# Designing a minibinder for a CopG domain protein

The target was the ribbon-helix-helix protein CopG domain-containing protein from Bacillaceae.

Target sequence: MDILLRNVDPVAVKKIDELAKEKGISRQEFLRGQIEMMAFFREQTTRELDLENLIDKNIQMMGKCVHFMEWNAKSLEKLHESIENVVGEIEEL

Starting binder: HDEDEDEDEDEESELERLRRRNERIFRRLMRAIVLVIYGRILRRLDSLLERAEAAAEEGNPRAGAIAAKVLRITALAREIERENLDYFADPDD

The predicted pose of the binder on its target:
Amino acid sequence: MDILLRNVDPVAVKKIDELAKEKGISRQEFLRGQIEMMAFFREQTTRELDLENLIDKNIQMMGKCVHFMEWNAKSLEKLHESIENVVGEIEEL
Amino acid sequence: HDEDEDEDEDEESELERLRRRNERIFRRLMRAIVLVIYGRILRRLDSLLERAEAAAEEGNPRAGAIAAKVLRITALAREIERENLDYFADPDD
Repeated sequence: MDILLRNVDPVAVKKIDELAKEKGISRQEFLRGQIEMMAFFREQTTRELDLENLIDKNIQMMGKCVHFMEWNAKSLEKLHESIENVVGEIEEL
Repeated sequence: HDEDEDEDEDEESELERLRRRNERIFRRLMRAIVLVIYGRILRRLDSLLERAEAAAEEGNPRAGAIAAKVLRITALAREIERENLDYFADPDD
């Protein structure tokens, strides 16, 4: 889609031309990239924040898993001790 | 017509579906692990109970008290299993 810009400050246009030349591209190519960046910057930032939130929730879930494993290890130790005690009693039968 | 609501539903809905799917998979996995662990423990306790009951049939005066201990340990193991399964129950219901 073609767009036309009118009444742009000549000093600003000269600076844009200098920036485009540094990148080895035309004024039009430079401006097209800037327009696309402006149009999609908010969408990309929102997606990044949503992904960060998802990652944070997964990390929180991993923390719950570690706590569960620690709690279960202690519970299993207590059960193991009780079972071994009863095994010893049964062996005396 | 509200395109913002449609865009938010489409993009946010996909990330939210992924998050909920990951949580459901995690809870299902944790419940399966609990069932495997406590299934093995309960089967061992059943075997110990059979041995104590056999000794009681043979007239051993201590076998009844030992069988009662096995039953109390079994009850404790079932209670811990239930608590873990409830902790990882489906959050939607």

All structures and changes in binding described here were predicted, not measured.

## The binder's first helix and the target's D50 to C65

The first design changed the binder's L to F at position 15 and A to R at position 65. Under these replacements, the predicted affinity hardly moved. Binder F15 lay against target D50, as the leucine had, and position 65 made no lasting contact with either side chain. The starting binder remained the parent sequence.

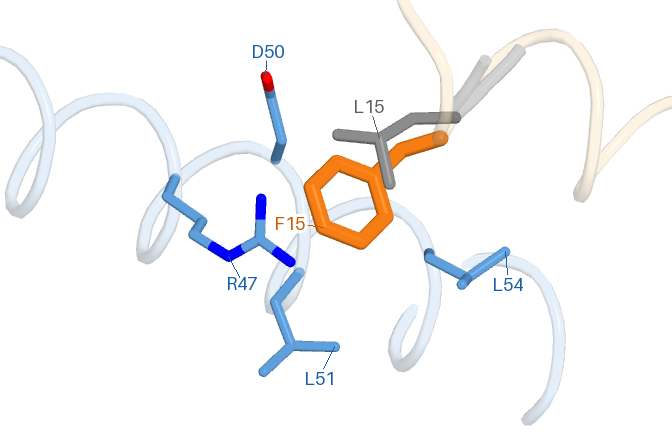
L to F at position 15 near target R47, D50, L51 and L54, with the old side chain gray, the new one orange and the target blue. Only one of the repeated predictions is pictured each time, with dashes for its possible hydrogen bonds; only those that persist from model to model count as bonds in the text.

In the computation, F to M at position 26, I to E at position 37 and R to M at position 62 together appeared neutral. Binder M26 kept target M61 but no longer reached C65. Binder E37 still only grazed target L76, and binder M62 gave up a salt bridge to target E92, suggesting that this ion pair was dispensable.

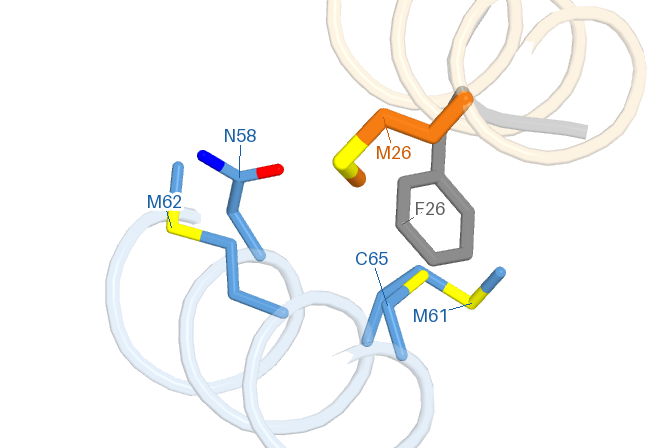
F to M at position 26, with target N58, M61, M62 and C65.

A design with L to I at position 15 and A to R at position 55 was probably neutral too, by prediction. Binder I15 shifted from target D50 to L54. Binder R55 kept its contact with the target's terminal L93 and added a hydrogen bond to its backbone, with no evident benefit.

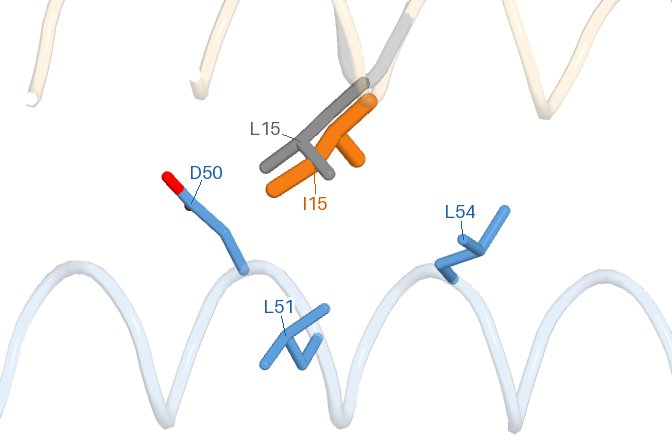
L to I at position 15, with target D50, L51 and L54.

## Both helices along the target's C-terminal stretch

Carrying R to F at position 51, A to F at position 63 and A to V at position 77, the binder was predicted to attach far less firmly. The original residues had lain by target I90, L93 and L79, respectively. No reliable bound arrangement emerged, so crowding where the alanines had been was only a possible explanation.

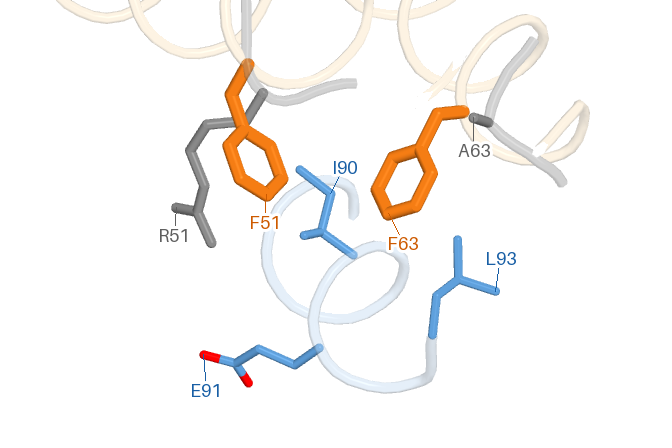
R to F at position 51 and A to F at position 63, with target I90, E91 and L93.

Following E to V at position 23, I to Y at position 80 and F to I at position 88, the modelled complex was about equally stable. Binder V23 and I88 preserved contacts with target M61 and F68, respectively. The larger binder Y80 reached target K78 as well as S75 and L79, while binder Y38 lost its hydrogen bond to target N72.

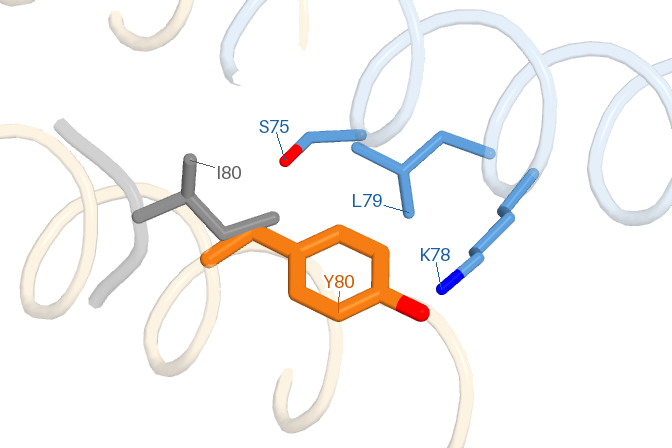
I to Y at position 80, with target S75, K78 and L79.

With L to I at position 48, V to I at position 70 and E to D at position 83, the binder was expected to bind about as tightly. These were conservative replacements. Binder I48 still covered target V87 and I90, binder I70 settled against target V86, and the shorter binder D83 lost a marginal contact with target W71.

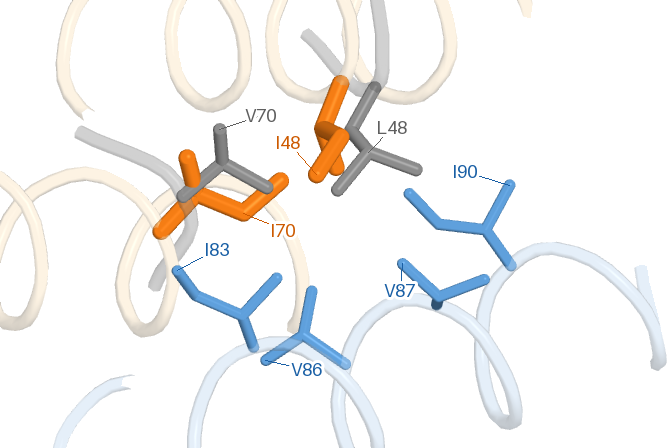
L to I at position 48 and V to I at position 70, with target I83, V86, V87 and I90.

Under E to D at position 11 and L to F at position 45, the predicted affinity fell. Binder E11 had only brushed target R47, whereas binder L45 had rested on target I83. A rigid ring may have fitted poorly there, but the complex could not be placed reliably enough to tell.

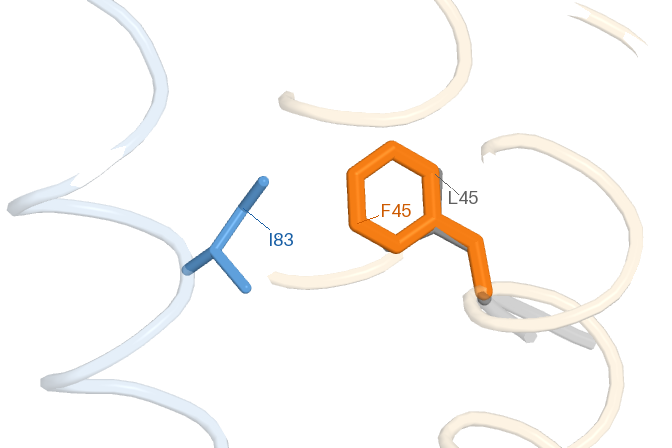
L to F at position 45, with target I83.

In the model, L to F at position 15, I to M at position 37 and L to K at position 48 appeared to compromise binding. Binder F15 moved from target D50 to L54, and binder M37 closed on target L76. Binder K48 kept target I90 but lost V87. Placing a charge on that hydrophobic patch was a plausible cost.

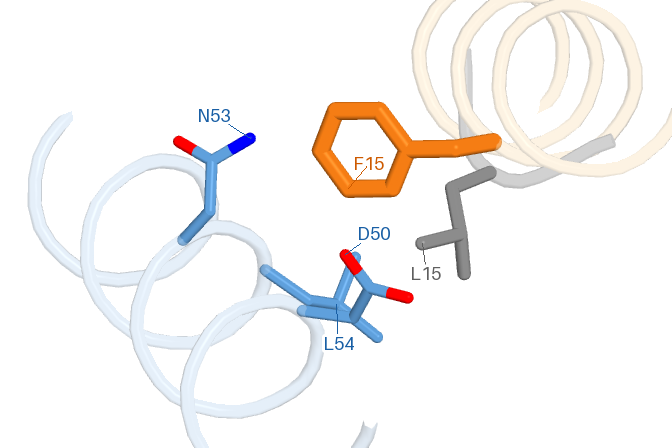
L to F at position 15, with target D50, N53 and L54 and the old binder superimposed on the new pose.

## The two ends of the interface

The next design, with E to R at position 11, F to M at position 26 and N to E at position 60, probably left predicted binding unchanged. Binder R11 brought a like charge near target R47. Binder M26 traded target C65 for M62 while keeping M61, and binder E60, in a loop, leaned more fully on target L93. Gains and losses may have cancelled.

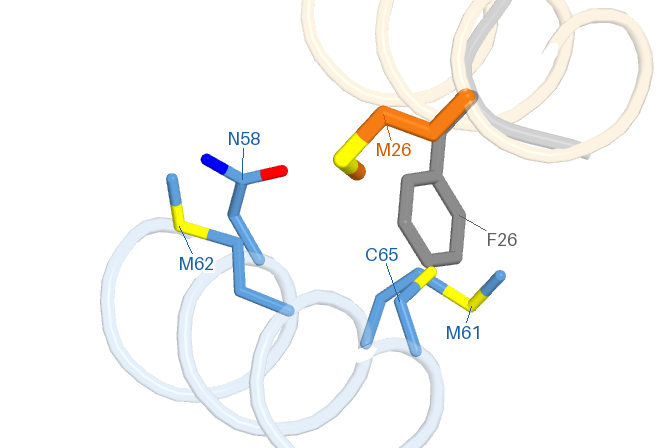
F to M at position 26, with target N58, M61, M62 and C65 and the old binder superimposed on the new pose.

Carrying L to Y at position 15 and F to Y at position 26, the binder was predicted to attach with similar firmness. Binder Y15 extended from target D50 to L54, while binder Y26 kept target M61 and lost C65. Both sites seemed to tolerate a hydroxyl-bearing ring.

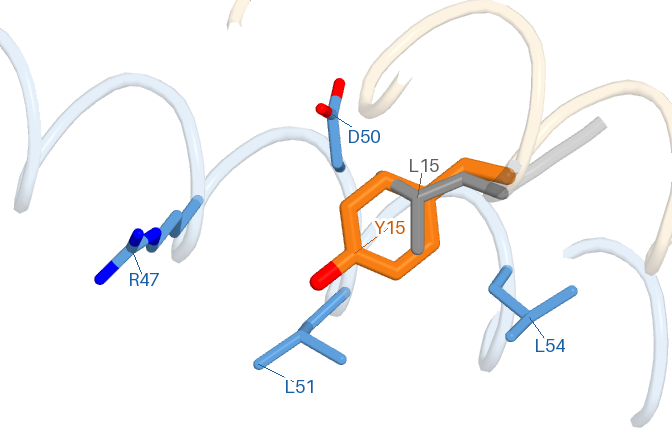
L to Y at position 15, with target R47, D50, L51 and L54.

Following L to Q at position 48, N to Q at position 60 and I to K at position 80, the computed complex was about as stable. Unlike the earlier lysine, the uncharged binder Q48 retained both target V87 and I90. Binder Q60 still only skimmed target L93, and binder K80 kept target S75 but left L79.

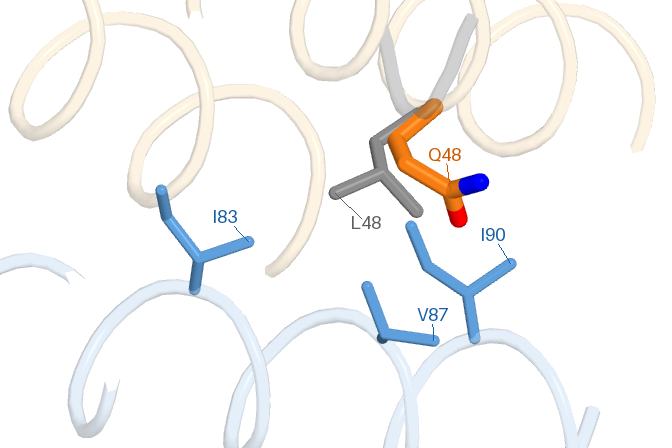
L to Q at position 48, with target I83, V87 and I90.

With D to A at position 10, L to F at position 15 and I to V at position 41, the binder was expected to bind more tightly. The local contacts did not explain why: binder A10 made no lasting contact, F15 stayed on target D50, and binder V41 remained at the fringe of target L76, L79 and I83. Elsewhere, binder F26, I33 and Y38 gained contacts with target K64, F68 and N72, respectively, hinting at a small reseating. Binder F15 had appeared before without a gain and could not be credited alone. This design became the parent sequence.

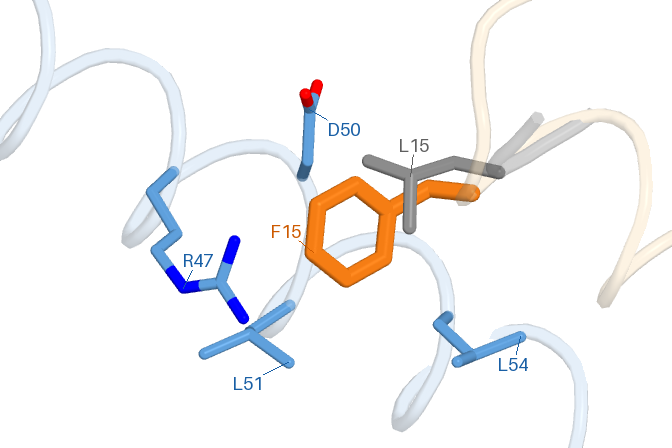
L to F at position 15, with target R47, D50, L51 and L54.

## The binder's second helix and the target's F68 to L93

Under L to I at position 18, R to F at position 51 and I to A at position 73, the predicted affinity dropped below that of the new parent sequence. Binder I18 gained target L54, and binder F51 stayed on target I90. Binder A73, however, lost target S82 and V86 and only grazed L79, possibly leaving a gap. Phenylalanine at position 51 was also suspect, having now featured in two setbacks.

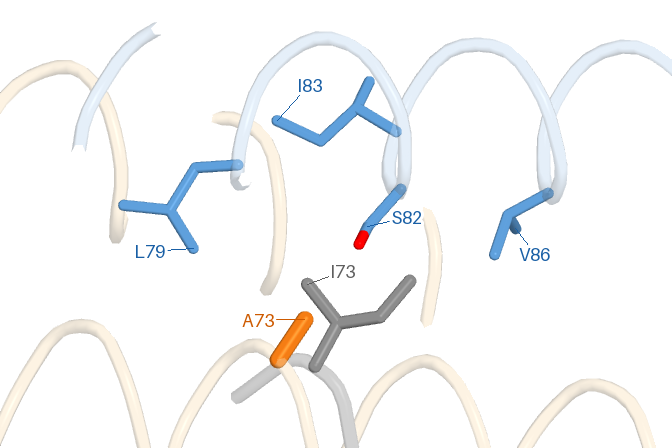
I to A at position 73, with target L79, S82, I83 and V86.

In the computation, E to K at position 23, A to R at position 77 and I to V at position 80 appeared to compromise binding severely. Binder K23 drew closer to target M61. Binder R77 put a long, charged side chain against target L79, from which binder V80 withdrew. The recently gained contacts with target K64 and F68 also vanished, so a poor fit around L79 may have disturbed the wider interface.

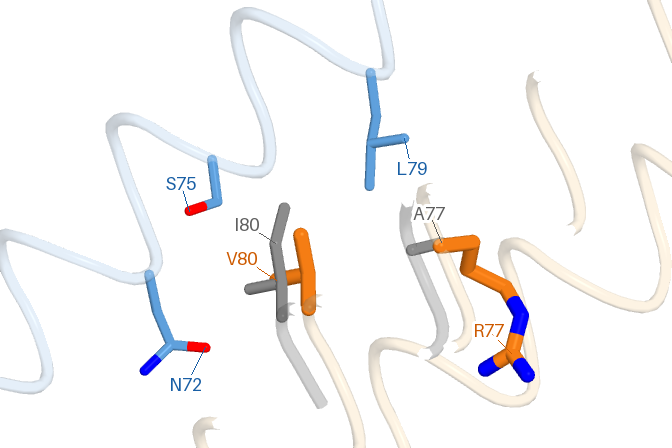
I to V at position 80 and A to R at position 77, with target N72, S75 and L79.

A design with K to Y at position 69, A to Y at position 77 and N to H at position 84 was probably a weaker binder in the model. Binder Y69 exchanged a salt bridge to target E89 for contact with V86, and binder H84 kept target F68 and W71 but lost the hydrogen bond to N72. Binder Y77 added backbone hydrogen bonds to target S75 and L79. Even so, every design that enlarged position 77 had fared poorly, suggesting limited room.

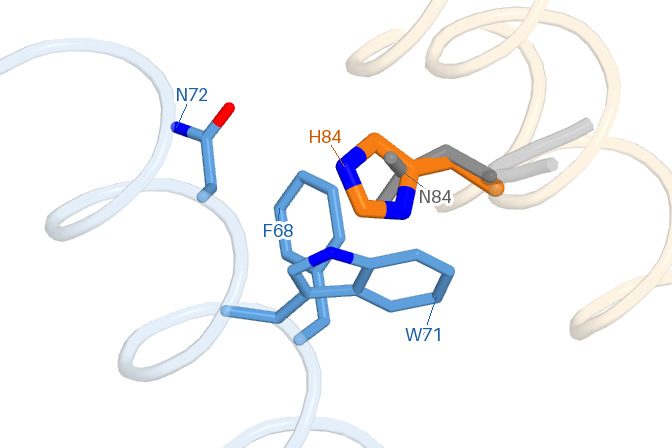
N to H at position 84, with target F68, W71 and N72.

Carrying R to L at position 62 and I to T at position 66, the binder was predicted to attach about as firmly. Position 62 stayed marginal to target L93. Binder T66 kept target I90 and L93, and its hydroxyl allowed a hydrogen bond to E89, perhaps offsetting the smaller hydrophobic surface.

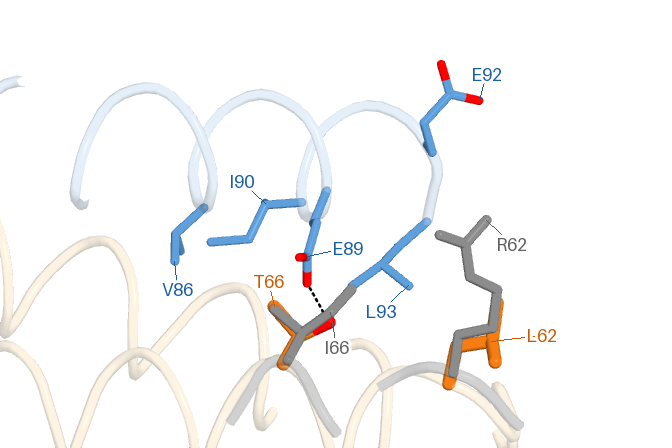
I to T at position 66 and R to L at position 62, with target V86, E89, I90, E92 and L93.

Following I to L at position 33 and N to Q at position 84, the modelled complex was more stable. Binder L33 stayed against target F68, and binder Q84 against target F68 and W71. Like histidine, glutamine lost the hydrogen bond to target N72, so that bond seemed unnecessary. A better fit around the aromatic rings was plausible, but the contacts did not establish it or separate the two replacements. Both were kept.

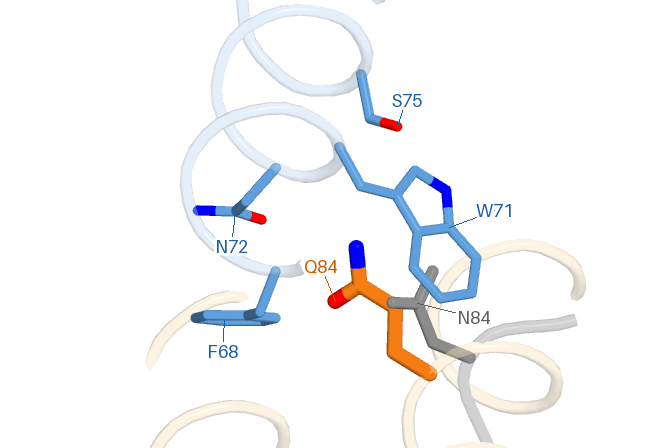
N to Q at position 84, with target F68, W71, N72 and S75.

## What the target wants from a binder

That last design was the best overall, with far better predicted binding than the starting binder and a confidently modelled interface. It carried A10, F15, L33, V41 and Q84.

Final binder: HDEDEDEDEAEESEFERLRRRNERIFRRLMRALVLVIYGRVLRRLDSLLERAEAAAEEGNPRAGAIAAKVLRITALAREIEREQLDYFADPDD

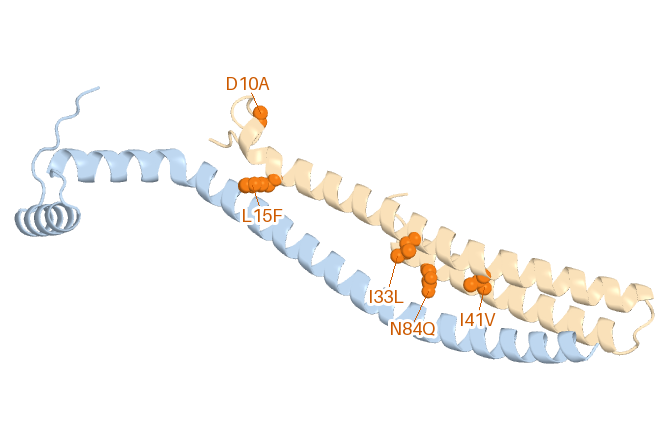
The final complex, with the target pale blue, the binder pale orange and the side chains that differ from the start as orange spheres.

The predictions favored two binder helices covering a long, largely hydrophobic stripe on the target. Binder F15 covered the region of target L54 and binder F26 met target M61, though both positions accepted other sizeable uncharged residues. Binder M30, L33, V34, Q84 and F88 surrounded target F68, with binder Q84 and Y87 against target W71.

Farther along, the predictions favored a small residue at binder position 77, facing target L79, and aliphatic residues at positions 45 and 73, against target I83. Position 48 suited an uncharged side chain spanning target V87 and I90. Binder Y38 kept a hydrogen bond to target N72, and binder R44 and K69 kept salt bridges to target E84 and E89.

The predictions argued against enlarging position 77, shrinking position 73, placing lysine at 48, or placing phenylalanine at 45 or 51. Each warning came from designs with several replacements and so remained an inference. Extra polar contacts near the target's C terminus brought no predicted gain.